How do you grip a surface where greasy side chains sit right beside charged ones? On SdhE, an FAD assembly factor from Gammaproteobacteria, we face a largely helical site that mixes leucine, isoleucine and methionine with acidic and basic residues. A binder has to cover the hydrocarbon without stranding polar groups away from water.

Here is the target: MNKNRLRWACRRGMLELDLILEPFVENFYETLEEADQLRFEVLLESEDQSLFMWLMKRQSPDSPDMQRIVQIIHESRPQLG

And here is our starting binder, a nanobody: QVQLVESGGGLVQAGGSLRLSCAASGFTSGIFAMAWFRRAPGKEREFVAAILWKNGITYYADSVKGRFTISRDHAKNTVSLQMNSLRPEDTAVYYCAAYLFDDDDYYLWSMEVYWGQGTRVTVSA

This is the structural model for those sequences.
Amino acid sequence: MNKNRLRWACRRGMLELDLILEPFVENFYETLEEADQLRFEVLLESEDQSLFMWLMKRQSPDSPDMQRIVQIIHESRPQLG
Amino acid sequence: QVQLVESGGGLVQAGGSLRLSCAASGFTSGIFAMAWFRRAPGKEREFVAAILWKNGITYYADSVKGRFTISRDHAKNTVSLQMNSLRPEDTAVYYCAAYLFDDDDYYLWSMEVYWGQGTRVTVSA
């Protein structure tokens, strides 16, 4: 997925999510292995409420692929947050 | 206890300017972002502008782009909103919001939003 489509997909209309996801795309996405880039693209298909619970509360997705990419986003906080 | 202290509201004629300020205190973790929202009479609260605290990246609602400027002062933990070319449609109560991390776990994006009491801006024709 190109970066402009990623920026569009990260615009959820929920400010909390936008403020986490947009900087991640701008600063982290291109450093990821291709498999993790694909996991991120799949993650963005999730509903806003699921993303909120996974990123901002201590809930984990059921899928190991989603667990992996959510953890990568959490680990970006020292640089981005 | 977290506190947000807003100032700078008032009455101004169309075409005029105002500067709002909001100082955050009483937090134990860090500031992730600060923002301004507004609520016009009879309408729902709407986003105006936000700034990410660490890197200073800003976001604006389309209705205010080019007229409003959000800025931050790290030393005072203060966000400001410079409002130029004001229109009657900008009349609203303006609320400061602070997105504060709510724990020391560096590997979580856990945060809570805190709201100020609001400051009234009235723009007369």

Numbering runs sequentially along each chain, with no antibody scheme. Every structure and effect I describe is computed, and none has been confirmed by experiment.

At the start, the binder's CDR3 loop lies along target residues M56 to R58 and I73 to G81, while CDR1, CDR2 and the framework help cover target L15 and L19. Each mutant is made from, and compared with, the best design so far, which I call the template.

We begin with Y59I, in CDR2. Judged against the template, its predicted hold on the target is looser. Isoleucine still touches target L19, as tyrosine did, but other contacts shift: binder L52 leaves target L19 for L80, and binder F101 loses target R77. Perhaps the smaller side chain lets the nanobody settle less favorably. We keep the starting template.

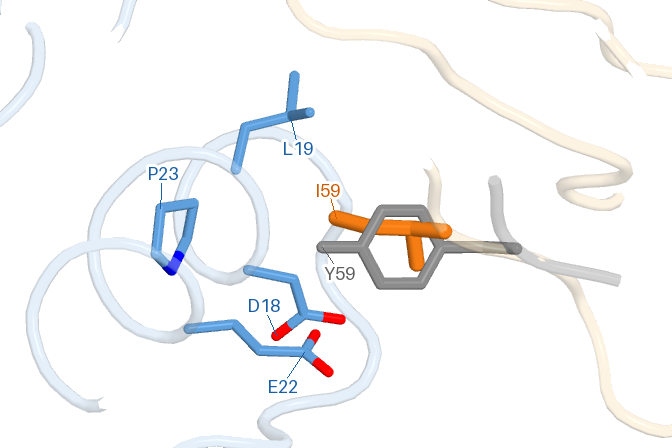
Y59I is shown near target D18, L19, E22 and P23, with the old side chain gray, the new one orange and target residues blue. Throughout, dashed lines are the polar contacts of just the one model drawn; the discussion ignores those that don't recur across predictions.

Now take Y59I together with F101L and M111F. The modelled interface is far more stable. Binder F111 rests against target E16 and I20, where methionine touched M56. Binder L101 keeps target R77 and G81, and I59 now meets target D18. An aromatic ring covering hydrophobic I20 is an attractive explanation, but neither CDR3 mutation is tested alone. All three go into the new template.

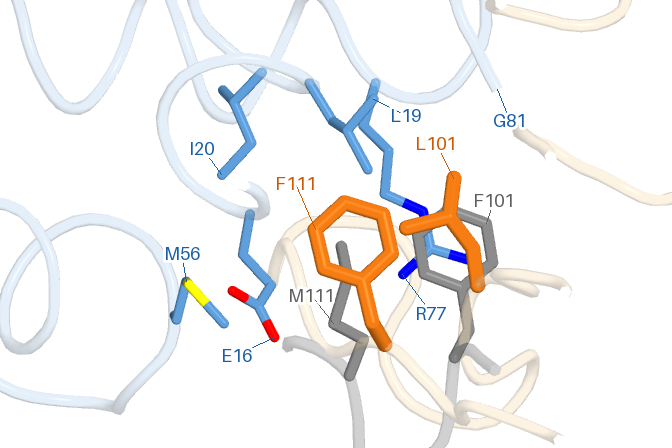
M111F and F101L are shown with target E16, I20, M56, R77 and G81.

With F32G, L108Q and S110Y, predicted affinity falls sharply. In the template, binder F32 covers target L19 and G81, L108 lies against target M56 and K57, and S110 only grazes M56. The mutant cannot be placed reliably on the target, so I can only suggest lost hydrophobic cover or crowding by tyrosine. The template stands.

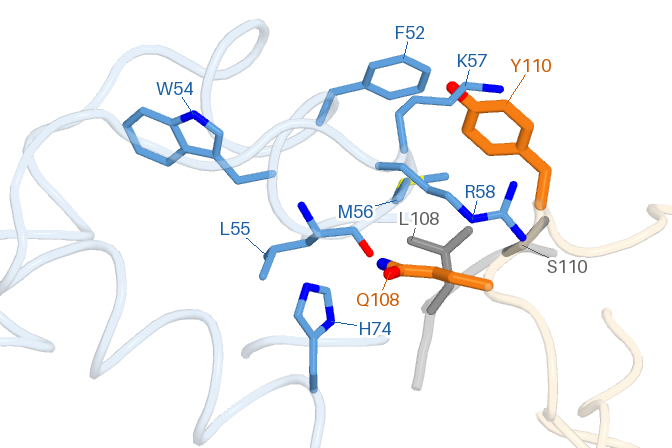
L108Q and S110Y are laid onto the template's pose, near target M56, K57, R58 and H74.

Next come A50I, Y99D and W109I. This mutant's computed hold is far looser, and we discard it. Binder A50 and Y99 both touched target L15, with Y99 also reaching E16 and L19, while W109 sat among target I20, R77 and L80. No dependable complex emerges. Aspartate near target E16 could be repelled, and isoleucine cannot fill a tryptophan's space, but we cannot apportion the blame.

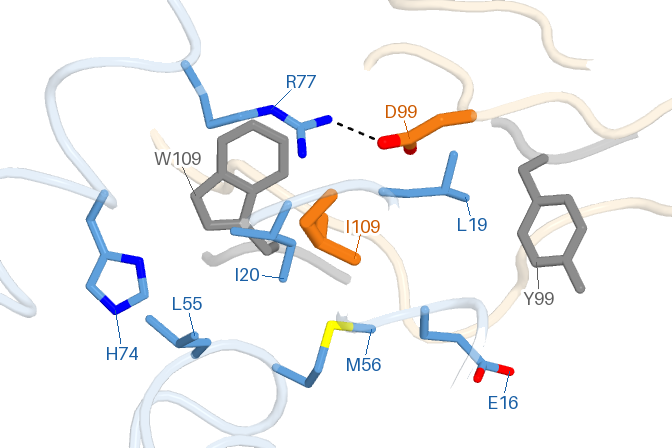
W109I and Y99D appear with target E16, L19, I20, L55 and R77.

What about W109M with S110E? The interface is predicted to be much less stable, again with no trustworthy placement. Besides its packing, binder W109 donated a hydrogen bond to the backbone of target I73. Methionine is hydrophobic but has neither that donor nor a broad flat face, and the new glutamate may add a cost of its own. Neither is kept.

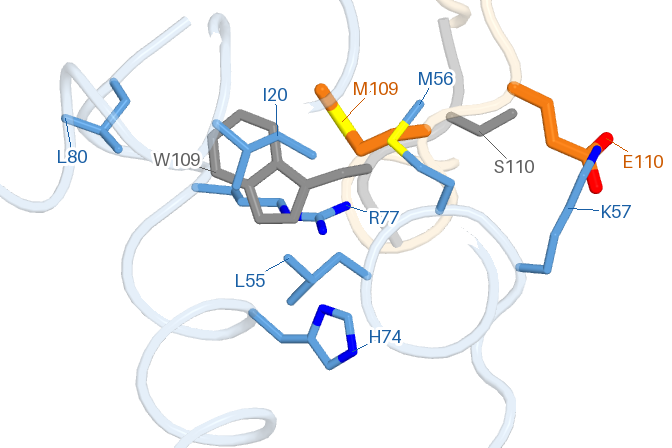
W109M and S110E are drawn beside target I20, M56, K57, R77 and L80.

With Y106P and L108S, expected affinity stays about where it was, and so does the template. Binder position 106 gives up packing against target P78, and 108 gives up target M56 and K57. Yet both keep their backbone hydrogen bonds to target R77. That suggests the main chain does much of the work here, although the mutations might also offset each other.

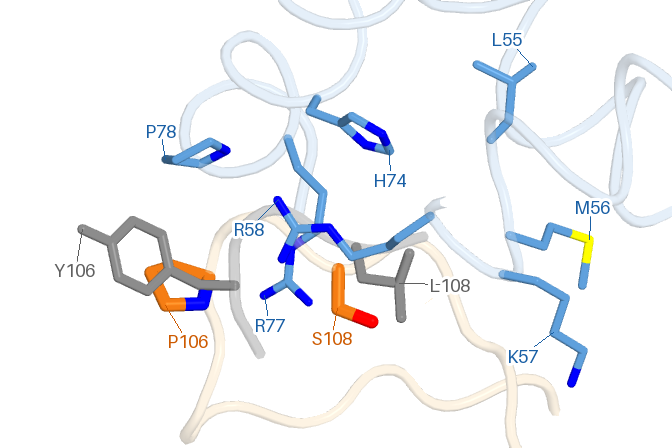
L108S and Y106P are shown with target M56, K57, R77 and P78.

Now consider F32Y, in CDR1. Against the template, the predicted hold is firmer. The ring still lies on target L19 and G81, and the added hydroxyl makes a hydrogen bond to the backbone of L19. Here we can credit a single mutation, which probably helps by adding a polar bond while preserving the packing. Y32 joins the template.

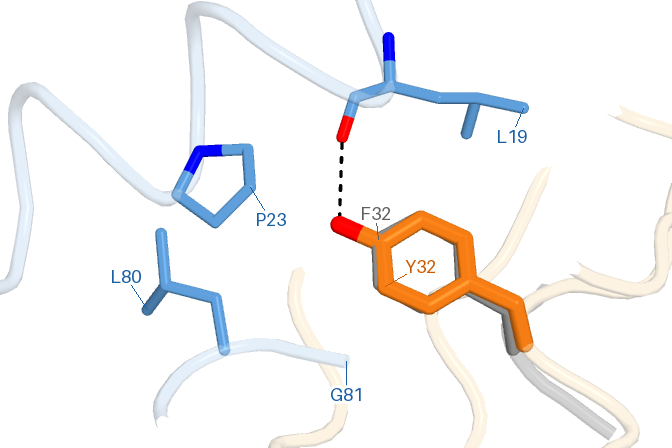
F32Y is shown among target L19, P23, L80 and G81.

After N55G and Y106P, the modelled interface is plausibly more stable. Binder N55 only brushed target P23 and N27, and glycine makes no lasting contact. Position 106 keeps its backbone bond to target R77. So the contacts do not explain the gain. Proline might stiffen CDR3, or glycine might ease a turn in CDR2. Both are carried forward.

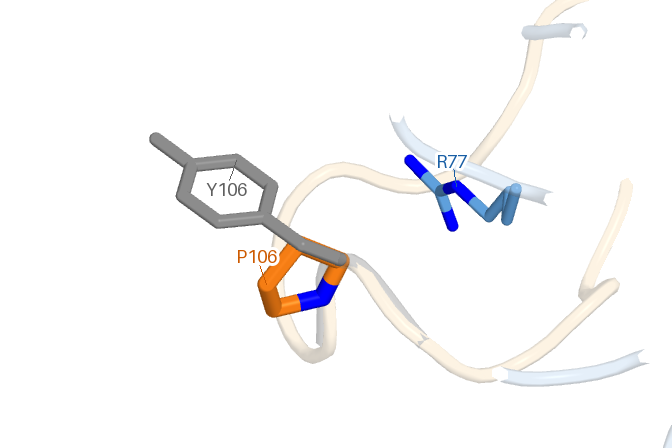
Y106P is shown beside target R77.

With Y107K and W109S, computed affinity falls steeply. Binder Y107 lay against target H74, E75 and P78, with a backbone bond to H74, which lysine scarcely reaches. Serine at 109 finds hydrogen bonds to target L55 and R77 and touches M56, but loses tryptophan's packing against I20, I73 and L80. New polar bonds apparently cannot repay the loss of both aromatic surfaces. We keep the template.

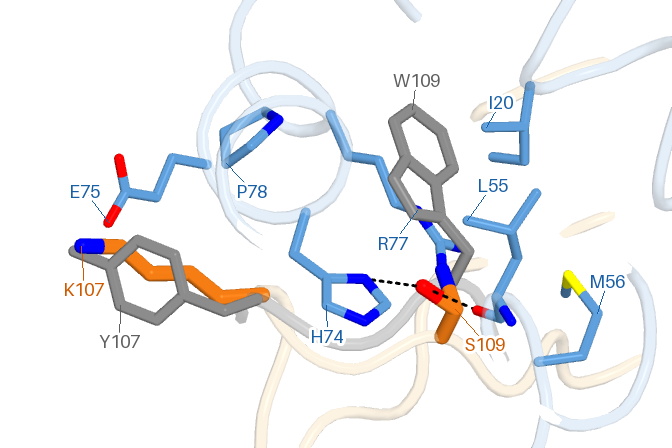
W109S and Y107K appear with target I20, L55, H74, E75, R77 and P78.

The next mutant pairs P106Y with W109F. Its predicted hold is looser, so it is set aside. Phenylalanine retains tryptophan's packing partners but has no ring NH for the backbone of target I73. Tyrosine at binder 106 touches target P78. The missing hydrogen bond is a reasonable suspect, though removing the proline may matter too.

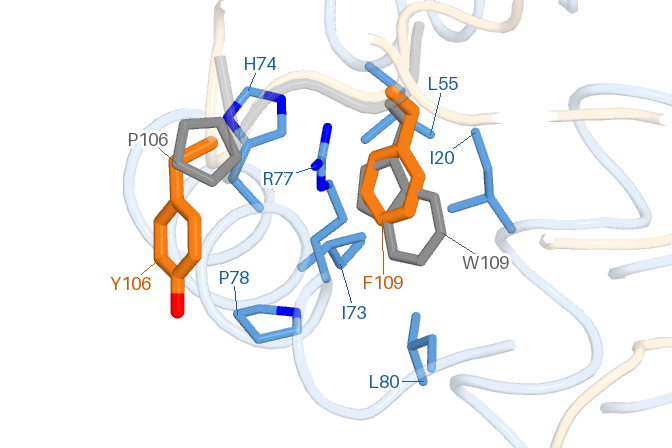
W109F and P106Y are drawn with target I20, I73, R77, P78 and L80.

Back in CDR1, we try A33I. The computed interface is far less stable, and alanine stays. Its methyl group sat directly against target L19, and with isoleucine there is no credible bound arrangement to inspect. I infer that the space is too tight for a branched side chain, however well its chemistry matches leucine.

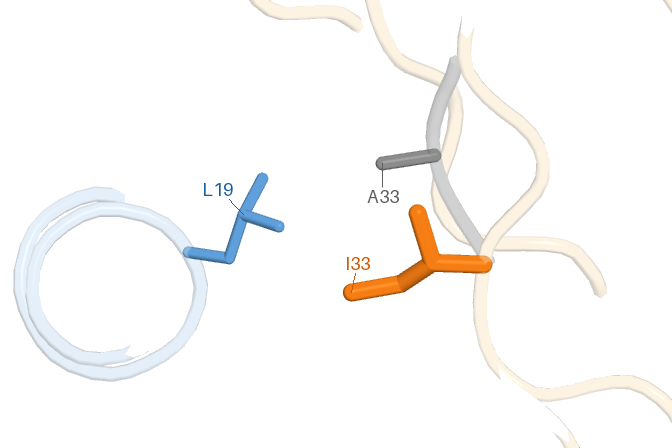
A33I is shown next to target L19.

With Y107L and L108F, predicted affinity falls. Binder F108 extends its packing to target L55 and H74. But L107 keeps only target P78, losing H74 and E75, and binder W109 loses its backbone bond to target L55. The wider contact at 108 seems not to compensate, or may itself displace the loop. The template is unchanged.

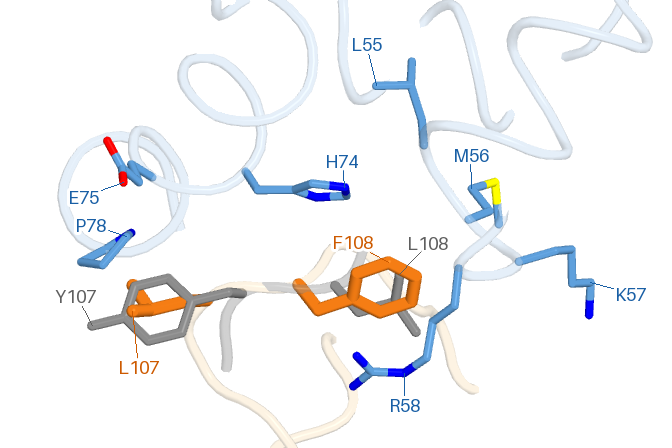
L108F and Y107L are shown with target L55, M56, H74, E75 and P78.

Now we combine Y99R, L101H and V113A. The modelled hold is far looser than the template's, and none is retained. Binder Y99 covered target L15, E16 and L19, L101 met target R77 and G81, and V113 skimmed target E16. You might expect arginine to pair with that glutamate, but no convincing complex appears. More polar side chains may be poor replacements for this packing.

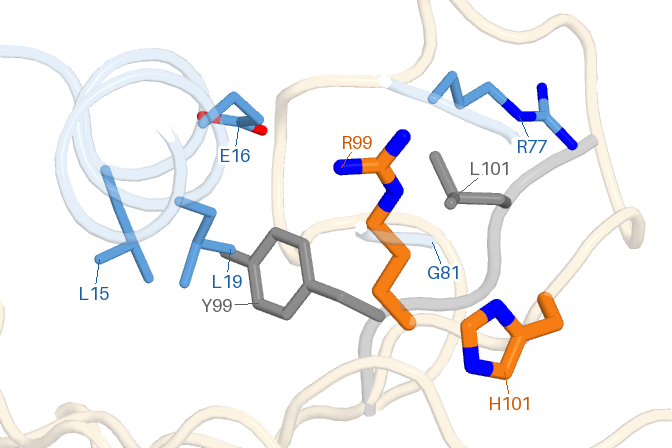
Y99R and L101H are laid onto the template's pose, near target L15, E16, L19, R77 and G81.

After L108S and W109F, the predicted interface is plausibly less stable, and the template stays. Serine keeps the backbone bond to target R77 but sheds M56, K57 and R58, while phenylalanine again lacks the bond to target I73. Since L108S was tolerated earlier, albeit in different company, suspicion falls mainly on losing tryptophan.

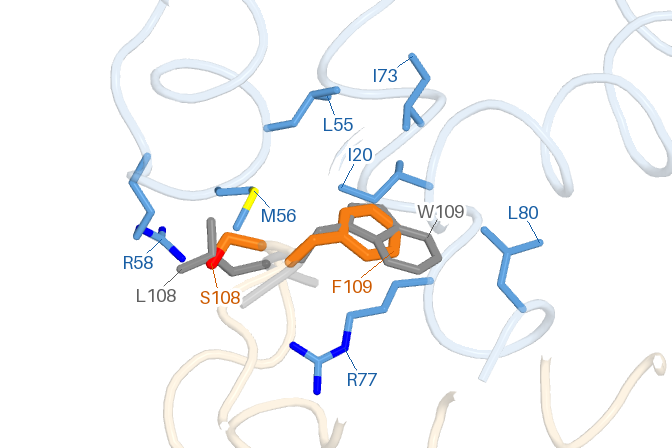
W109F and L108S appear with target I20, M56, R58, I73, R77 and L80.

With I59W, expected affinity stays about where it was. Isoleucine touched target D18, and tryptophan adds L19 and E22, with a hydrogen bond to E22. Meanwhile, binder L52 loses target L19, and binder K54 and Y60 lose hydrogen bonds to target Q79 and R11, respectively. Gains and losses may simply cancel. We keep isoleucine.

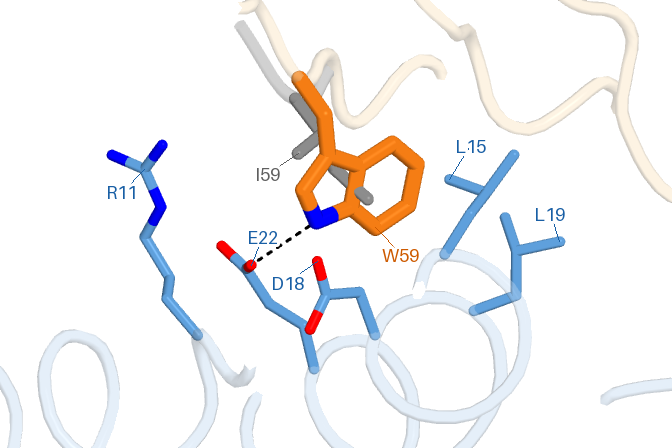
I59W is shown among target R11, L15, D18, L19 and E22.

Take D102E with L108N. This mutant's predicted hold is far looser, and it is dropped. Binder D102 made a backbone bond to target R77, whereas glutamate has no persistent contact. Asparagine keeps its own backbone bond to R77 but loses leucine's packing. Binder P106 also lets go of R77, although binder D103 gains a backbone bond there. Seemingly modest substitutions may have rearranged the loop around this arginine.

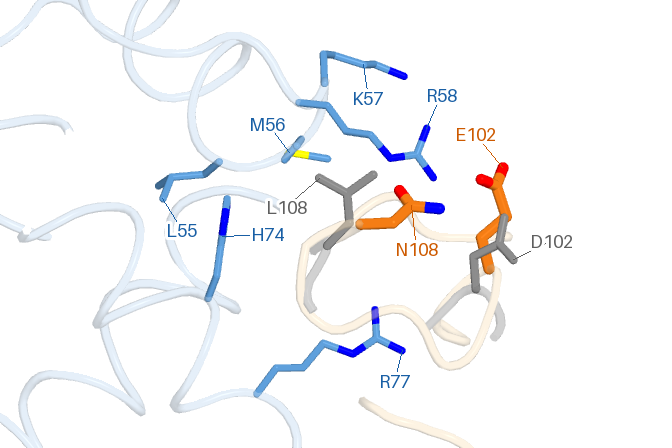
L108N and D102E are drawn with target M56, K57, R58 and R77.

The best design, then, carries F32Y, N55G, Y59I, F101L, Y106P and M111F, and is predicted to bind far better than the start.

Its sequence is: QVQLVESGGGLVQAGGSLRLSCAASGFTSGIYAMAWFRRAPGKEREFVAAILWKGGITIYADSVKGRFTISRDHAKNTVSLQMNSLRPEDTAVYYCAAYLLDDDDPYLWSFEVYWGQGTRVTVSA

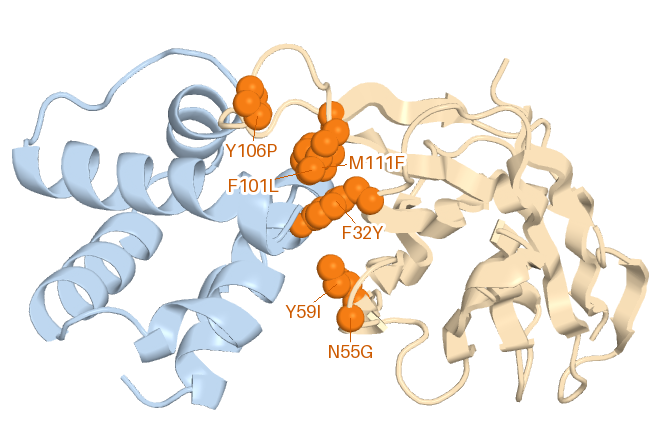
The whole final complex has the target pale blue and the binder pale orange, with side chains that differ from the start as orange spheres.

So what does this target want? The predictions favor tryptophan at binder 109, packing among target I20, I73, R77 and L80 while donating a hydrogen bond to the I73 backbone. Every mutant replacing it fares worse, those with phenylalanine least severely, though each carries other mutations too. They also favor a CDR3 that surrounds target R77 with backbone hydrogen bonds, keeps Y107 against target H74, E75 and P78, and offers D103 and D105 as salt bridge partners for target R77 and R58.

Around target L15, L19 and I20, the favored binder supplies aromatic cover from Y32, F37, F47, Y99 and F111. The clearest lessons there are tyrosine at 32, whose hydroxyl reaches the target backbone, and a small alanine at 33. Binder 59 accepts either isoleucine or tryptophan in the improved design.

On these predictions, avoid bulk at binder 33, and be wary of trading the aromatics at 99, 107 and 109 for small or charged residues, or of disturbing the loop around target R77. And judge mutations in context, because Y59I loses ground alone yet belongs to the best design.